Scientist: The target is a DUF6879 domain-containing protein from Thermomonosporaceae: MFATARRTAVHLELRDAYTPDDPLFLRWLDGYVTSADIAEQEHEWAEIVRTAVGRGVTMRRVRVVSEPLAPFTRFEYEGAGALNEAAGEQVRWLPRRQAGGLCLPANDYWVLDDRLVRFGYFSGVGDYVGAELTDDPAVAEQCGSAFEGAWERAIPHKDYRPQ

The starting design is an 87-residue minibinder: GYPRHVVLNKDQMRAMRKFARYLKRKEEDPEARGLLPSDALSPEDLEILAEVLAQYFESPEDLIEHTKEHAELLIITAKDDGDPDDR

A model of the two together, with the target as the first chain:
């Protein structure tokens, strides 16, 4: 039997940009993409989320961002309501100036059920270059604790008003 | 057991994702019972998978168990990783 998240899935994102050549993002920059278009194009992610939430999984996401928002994080901000939150994720935003007292892992990560960890690795320009998978309990505890610290300070999407 | 840290580059992640999808299909679809890895993965991805097996795992069975355990993380992160060969 395949293991799937049964209780929680948390995701900390630390970069201001990912995949600089993303076609949807590039079209969004030209003004041709609405929040509804983002949700439609990302419907496979929405279905993954709805399925997990339907099993009772609590899904939480924190995006750590520099302000003023980079174009890519603005793009993600404009899609978060119609895509992420509509599908059932709880999304919060953490401006870096408000995170100065936190100890965060250096790379983006997921933690499933406080146990399984995946780090995502990106080049200096934001291209995906690899990942790390681990079930090390010390890493899971560190990443989970760091996520909760970020979560407590982070601003719920509905309340976040970036310039 | 001792915790395992499996560090994969982009191509290794692609091969592992395809293997995870293959294993999931084989378990969930009765008509896929006889499906072999060579039916679902390219020769290049199979060679990459063999290298991952040799580096991180004690046996093919060990790789299978690990892949099943981490399958959700392998599959759900495909889009964020920009993997063009991923389903």
């Amino acid at each position: 039997m395949f293991a799937t998240a049964r209780r929680t899935a948390v995701h900390l994102e630390l970069r201001d940009a990912y995949t600089p050549d993303d076609p949807l993002f590039l079209r969004w920059l030209d003004g041709y993409v609405t929040s509804a278009d983002i949700a439609e194009q990302e419907h496979e992610w929405a279905e993954i989320v709805r399925t997990a939430v339907g099993r009772g999984v609590t899904m939480r996401r924190v995006r750590v961002v520099s302000e003023p928002l980079a174009p890519f994080t603005r793009f993600e901000y404009e899609g978060a309501g119609a895509l992420n939150e509509a599908a059932g994720e709880q999304v919060r935003w953490l401006p870096r100036r408000q995170a100065g007292g936190l100890c965060l892992p250096a790379n983006d990560y997921w933690v499933l059920d406080d146990r399984l960890v995946r780090f995502g690795y990106f080049s200096g320009v934001g291209d995906y270059v690899g990942a790390e998978l681990t079930d090390d309990p010390a890493v899971a505890e560190q990443c989970g604790s760091a996520f909760e610290g970020a979560w407590e300070r982070a601003i719920p999407h509905k309340d976040y008003r970036p310039q | 057991g001792y915790p395992r840290h499996v560090v994969l580059n982009k191509d290794q992640m692609r091969a592992m994702r395809k293997f995870a999808r293959y294993l999931k299909r084989k378990e969930e679809d009765p008509e896929a019972r006889g499906l072999l890895p060579s039916d679902a993965l390219s020769p290049e991805d199979l060679e990459i998978l063999a290298e991952v097996l040799a580096q991180y795992f004690e046996s093919p069975e060990d790789l299978i168990e690990h892949t099943k355990e981490h399958a959700e993380l392998l599959i759900i992160t495909a889009k964020d990783d920009g993997d063009p060969d991923d389903r």

How does it sit?

Colleague: Binder V6 and L8 pair, backbone to backbone, with the target strand at L133 and A131. The binder's third helix lies across target W110, L112, L116 and R118, and its first and third helices meet target F2. All structures and binding effects here are computed estimates that only experiments could confirm.

Scientist: The first mutant has R4D and R17Q. Binder R4, in a loop, hydrogen-bonds through its backbone to target T134, while R17, in the first helix, sits near target R118.

Colleague: Predicted binding is reduced. Q17 makes no steady contact. D4 keeps the backbone bond but brings negative charge beside target D135 and D136, which may outweigh any repulsion relieved at position 17.

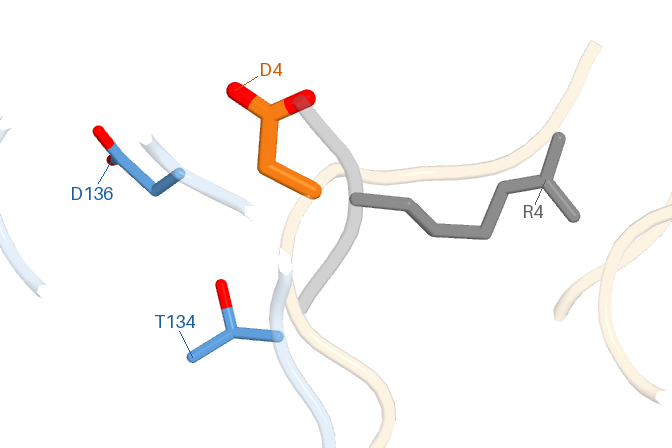
R4D near target T134 and D136, with the old side chain gray, the new one orange and target residues blue. Each close-up shows one of several predicted models, with close polar atoms joined by dashes; the discussion ignores those that don't recur across predictions.

Scientist: What about P3H with M13D? Loop residue P3 rests on target D136 and P137, and first-helix M13 on target A131.

Colleague: That leaves predicted binding essentially unchanged. H3 keeps both contacts, while D13 forms a salt bridge with target R118 and a hydrogen bond to Y128. Those gains may merely offset the lost packing.

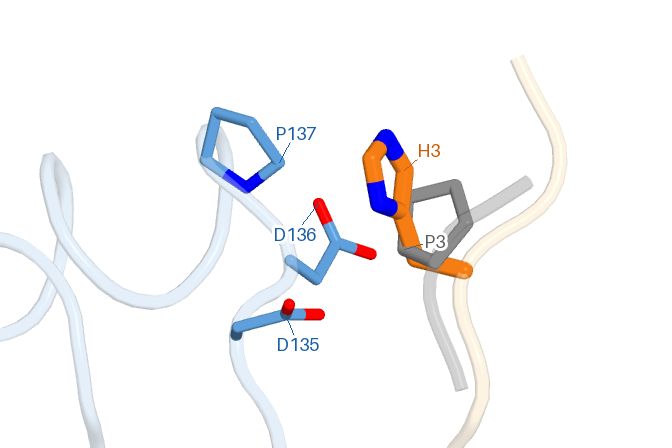
P3H beside target D135, D136 and P137.

Scientist: Next come E27K and L73D. First-helix E27 touches target M1 and F2; third-helix L73 nestles among target W110, L112, L116 and R118.

Colleague: Predicted binding is sharply reduced. K27 loses its contacts, and D73 retains only target L112. A carboxylate is probably costly in this largely hydrophobic patch, though either change could contribute.

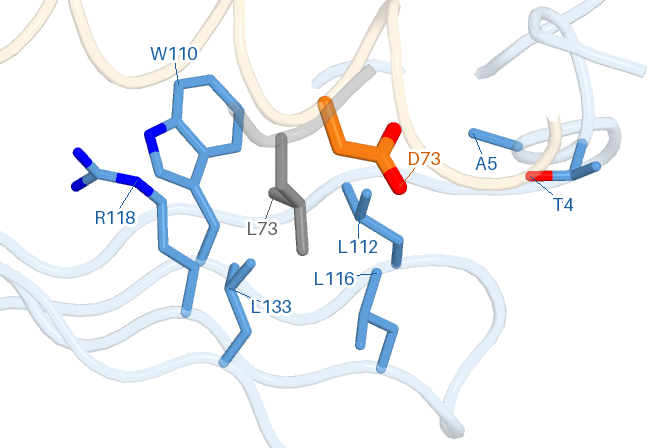
L73D among target W110, L112, L116 and R118.

Scientist: And A71K with I76K, both in the third helix? A71 touches target F2, and I76 lies against target W45, I48 and W110.

Colleague: The pair reduces predicted binding. K71 has no lasting contact, and K76 keeps target I48 but leaves both tryptophans and approaches R55. Lost nonpolar packing and charge repulsion are plausible causes.

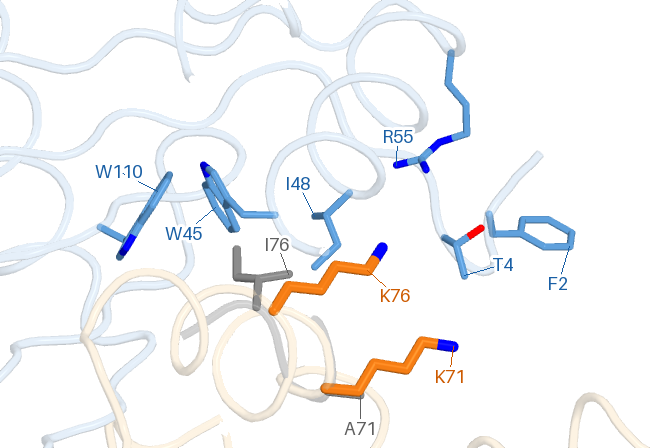
I76K and A71K with target F2, W45, I48, R55 and W110.

Scientist: Consider L23M and E27D. In the first helix, both old residues contact target F2, and E27 also reaches target M1.

Colleague: Predicted binding is about unchanged. Both replacements still touch target F2, though D27 no longer reaches M1. These conservative changes seem to preserve enough of the packing.

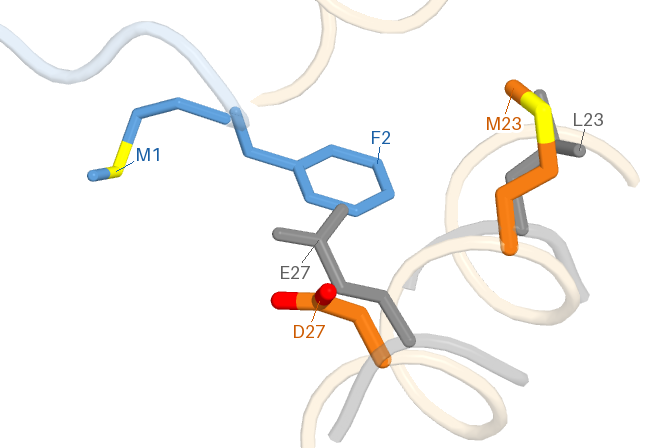
E27D and L23M near target M1 and F2.

Scientist: Now E28N and I76L. E28, in the first helix, has no steady partner; I76 meets target W45, I48 and W110.

Colleague: Predicted binding is improved, and this mutant becomes the parent sequence. N28 also stays clear of the target, while L76 keeps both tryptophans but loses I48. The contacts don't explain the gain, although leucine generally suits a helix better than isoleucine.

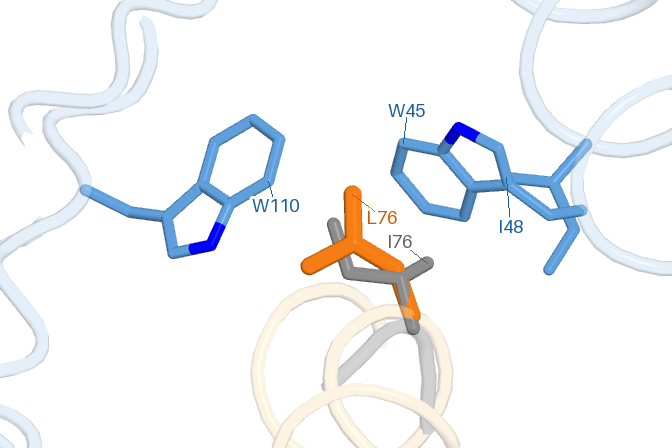
I76L beside target W45, I48 and W110.

Scientist: On that parent, what do L73F and L74A do? L73 now contacts target W110, L112, L116, V117, R118 and L133; its neighbor L74 touches target L133.

Colleague: They greatly reduce predicted binding. F73 loses target V117 and L133, and A74 makes no steady contact. The rigid ring may fit poorly, while alanine strips away adjacent packing.

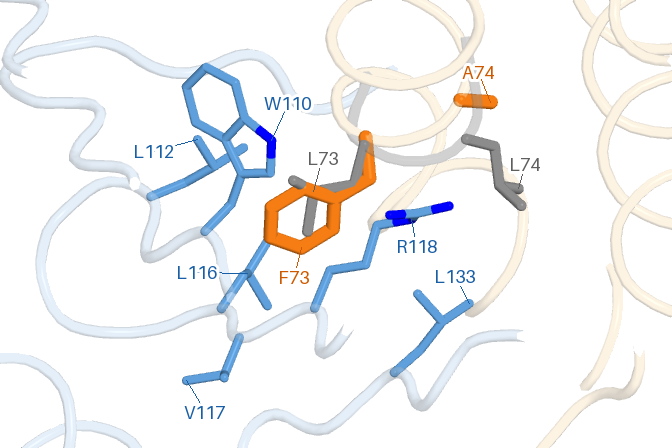
L73F and L74A with target W110, L112, L116, R118 and L133.

Scientist: Take E27F with L73I. E27 rests on target F2, and L73 fills that same patch.

Colleague: Here predicted binding is reduced. F27 still meets target F2, but I73 loses L116, V117 and L133, and binder T77 loses its hydrogen bond to target R118. Isoleucine branches closer to the backbone, so shape may matter as well as hydrophobicity.

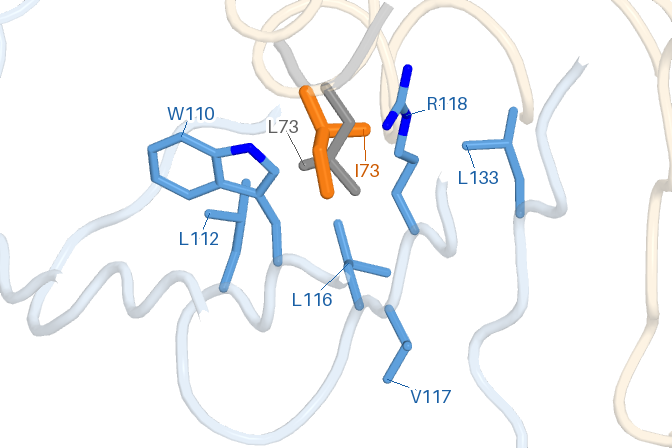
L73I among target W110, L112, L116, V117, R118 and L133.

Scientist: How about K24I and H70F? First-helix K24 touches target F2, and third-helix H70 lies on target L116 and L133.

Colleague: The prediction is improved binding, so both changes join the parent sequence. I24 stays on target F2, while F70 keeps both leucines and adds T134. Each puts a more hydrophobic side chain against a nonpolar surface, a likely benefit, though their shares can't be separated.

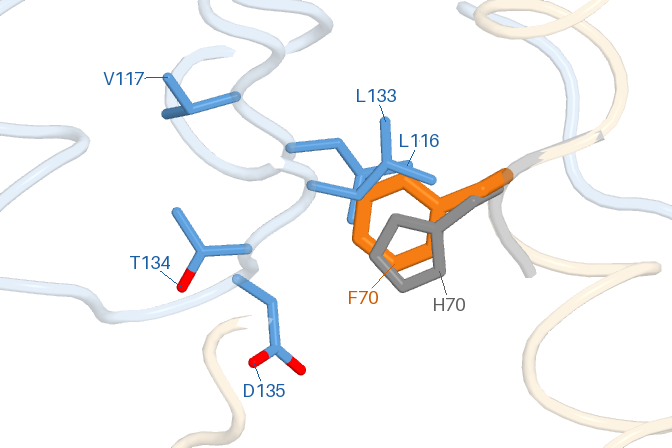
H70F near target L116, L133 and T134.

Scientist: Then L23Q with L73A? L23 contacts target F2; in this parent, L73 meets target W110, L112, L116 and R118.

Colleague: Predicted binding is much reduced. Q23 leaves target F2, and A73 touches only L116. Alanine presumably leaves the patch underfilled, while polar glutamine weakens a separate hydrophobic contact.

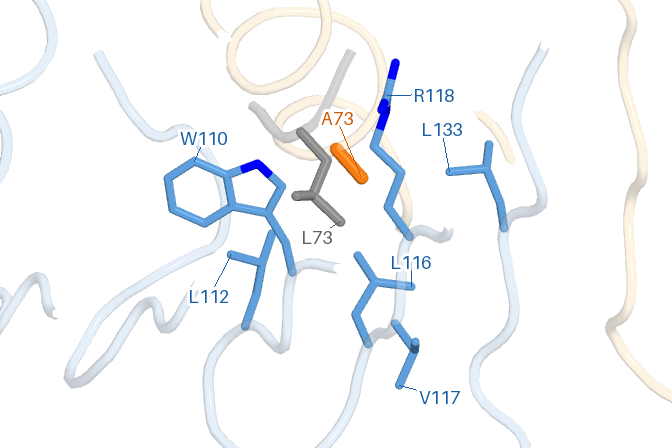
L73A with target W110, L112, L116 and R118.

Scientist: Next, H5V and E72S. Loop residue H5 hydrogen-bonds to target E132 and D136. Third-helix E72 touches target T4, bonds to the A5 backbone and forms a salt bridge with R55.

Colleague: This mutant has reduced predicted binding. V5 only rests against target E132, and S72 just grazes the surface. Valine's side chain cannot hydrogen-bond and serine is short and uncharged, so the lost polar links probably matter.

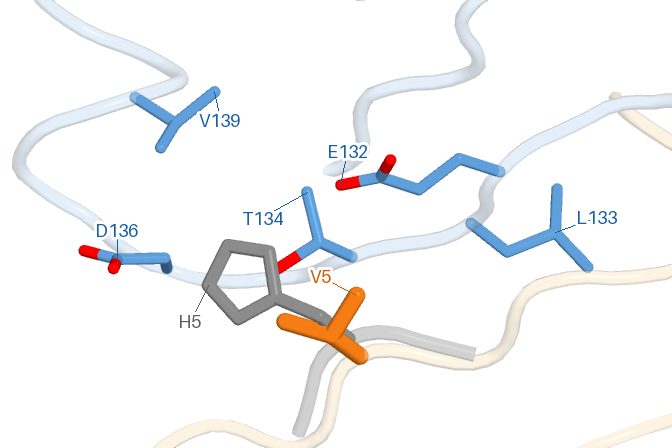
H5V near target E132, T134 and D136.

Scientist: What of L23G and D81E? L23 sits on target F2, while D81 makes a salt bridge with target R118 and a hydrogen bond to Y128.

Colleague: Together they reduce predicted binding. G23 scarcely reaches target F2. E81 keeps the salt bridge but trades target Y128 for F122. Glycine may loosen the helix, and the longer acid may fit less well.

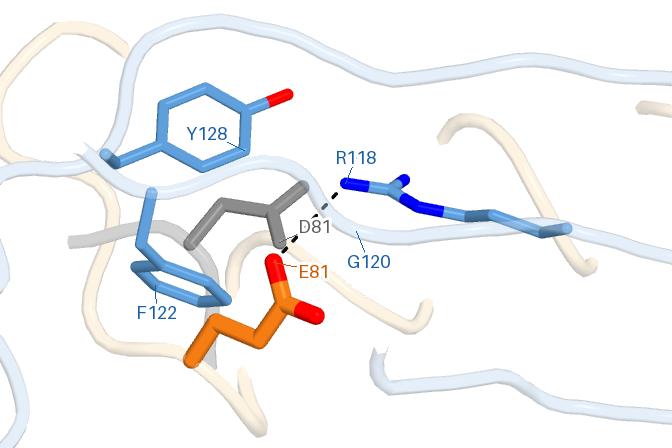
D81E with target R118, F122 and Y128.

Scientist: And R4Y with K68W? R4 has its backbone bond to target T134. Third-helix K68 touches target F2 and shares a backbone hydrogen bond with target A3.

Colleague: The reduction in predicted binding is large. Y4 adds backbone bonding to target D135, but W68 has no steady contact, and binder L23 and E27 lose target F2. The bulky tryptophan may displace the target's N-terminal segment.

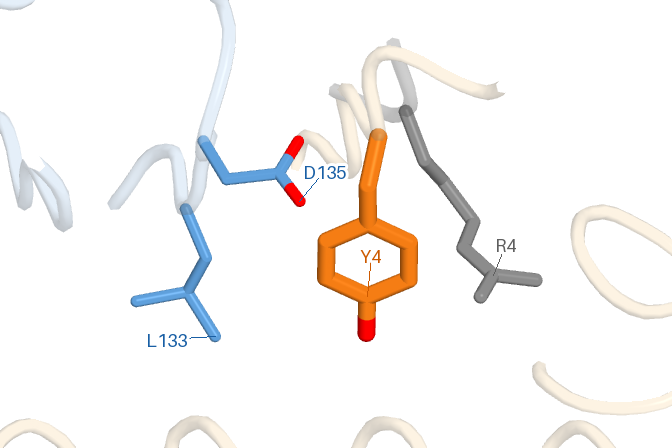
R4Y beside target L133 and D135.

Scientist: Now H66F and E69K, in the third helix. H66 brushes target L133. E69 touches target L116 and forms a salt bridge with R115, close to D135.

Colleague: Predicted binding comes out roughly unchanged. F66 settles on target L133, and K69 keeps L116 while pairing with D135 and facing R115. Either charge meets both attraction and repulsion, which may explain the tie.

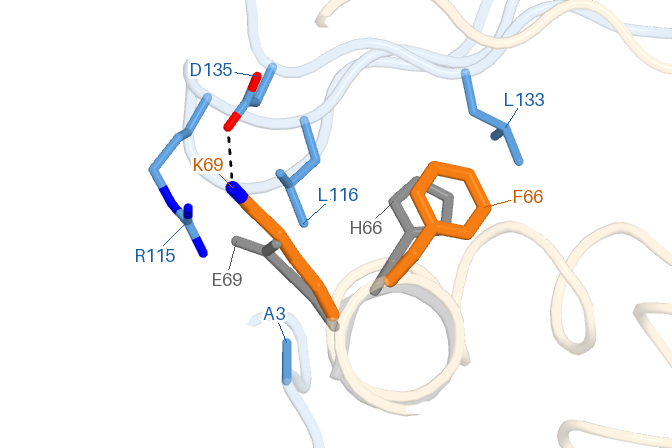
E69K and H66F with target R115, L116, L133 and D135.

Scientist: What happens with I24V and L73F? I24 contacts target F2, and L73 occupies the patch around target W110 and L116.

Colleague: Predicted binding is strongly reduced. V24 loses target F2, as does binder L23. F73 keeps leucine's partners and adds target V117, so its contacts don't explain the drop. Both F73 mutants fare badly, suggesting a shape mismatch, but each carries another change.

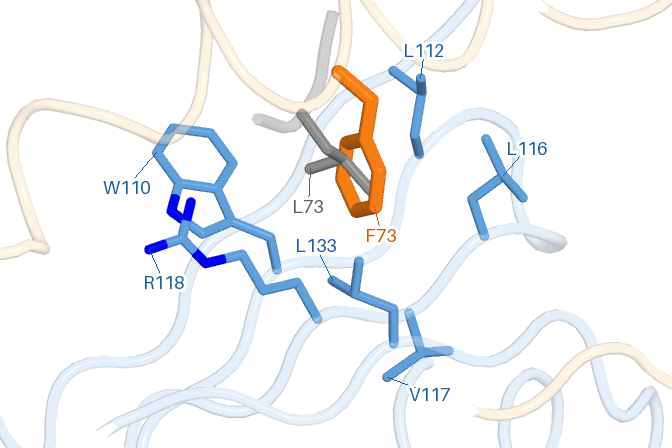
L73F among target W110, L112, L116, V117 and R118.

Scientist: Consider V6M and M13L. V6 pairs through its backbone with target L133, and M13 touches target A131.

Colleague: Reduced binding is predicted. M6 adds packing on target L133, and L13 adds Y128 and G130, yet binder K10 loses its backbone bond to target V129. The extra packing may come at the expense of strand pairing.

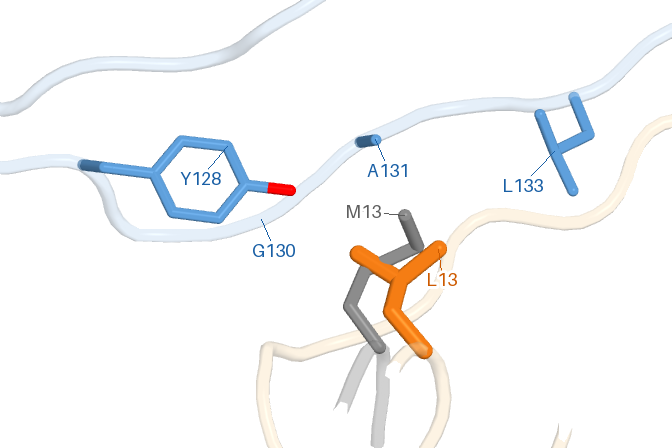
M13L near target Y128, G130 and A131.

Scientist: And F70W with I75W? F70 covers target L116, L133 and T134; I75, in the same helix, only skims target I48.

Colleague: Predicted binding is reduced by a wide margin. W70 loses target T134, W75 finds no steady partner, and binder L73 loses target W110. The larger rings may keep the helix from seating properly.

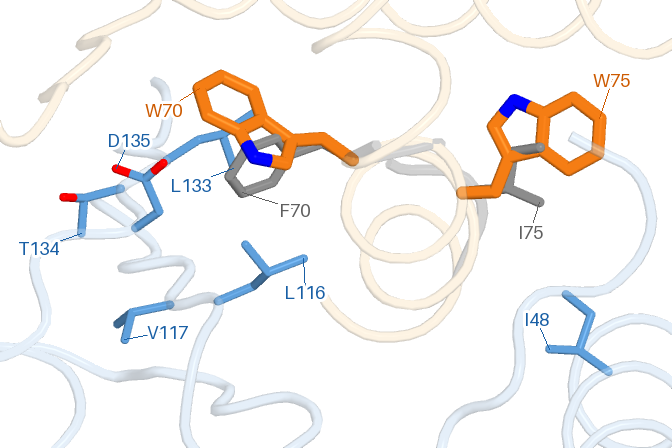
F70W and I75W with target I48, L116, L133 and T134.

Scientist: What about E69Y and D81Y? E69 has its salt bridge to target R115, and D81 engages target R118 and Y128.

Colleague: Predicted binding ends up reduced. Y69 hydrogen-bonds to target R115 and D135, and Y81 reaches target H11, Y18, T19, D108 and F122. Both salt bridges disappear, however, along with bonds from binder R4 and H5, and the new contacts apparently don't compensate.

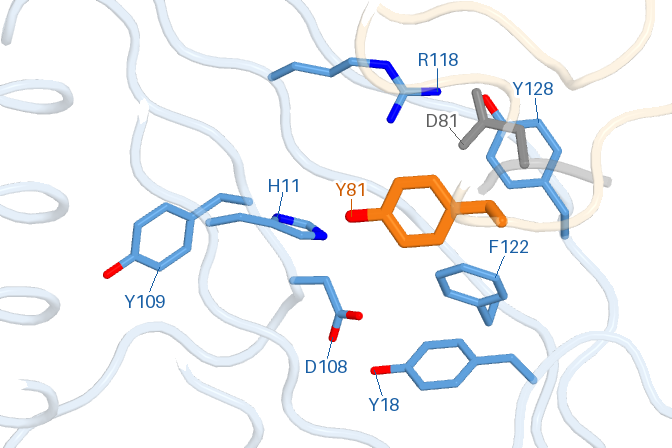
D81Y with target H11, Y18, D108, R118 and F122.

Scientist: Which design is best overall?

Colleague: The parent sequence carrying K24I, E28N, H70F and I76L, whose predicted binding is greatly improved over the start, with a confidently modelled interface: GYPRHVVLNKDQMRAMRKFARYLIRKENDPEARGLLPSDALSPEDLEILAEVLAQYFESPEDLIEHTKEFAELLILTAKDDGDPDDR

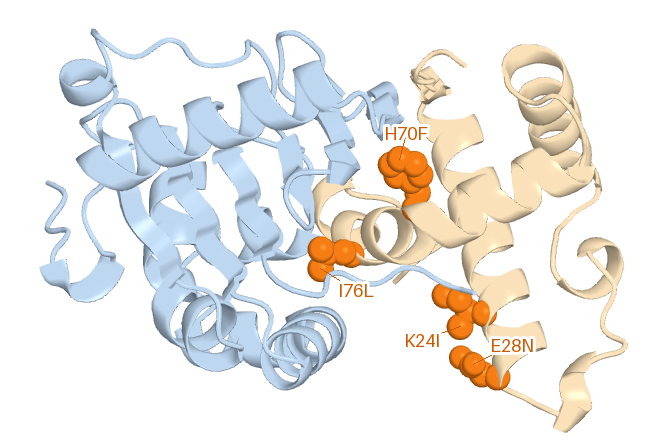
The final complex, with the target pale blue, the binder pale orange and side chains that differ from the start as orange spheres.

Scientist: So what does this target want from a binder?

Colleague: The changes come in pairs, so single-position preferences are inferences. The predictions favor a hydrophobic helix face of the proper size: leucine at binder 73 among target W110, L112, L116 and R118, phenylalanine at 70 over target L116 and L133, and leucines at 74 and 76. Around target F2, they favor leucine or methionine at binder 23, isoleucine at 24, and keeping K68 and A71.

They also favor preserving the backbone pairing of binder V6, L8 and K10, and the polar links from binder H5 to target E132 and D136, binder E72 to target R55, and binder D81 to target R118 and Y128. Binder 69 appears to tolerate either charge.

They argue against charge in the hydrophobic patch, shrinking or reshaping binder L73, tryptophans at binder 68, 70 or 75, and an acid beside target D135 and D136 at binder 4. Extra contacts are a poor guide when they cost existing packing or backbone bonds.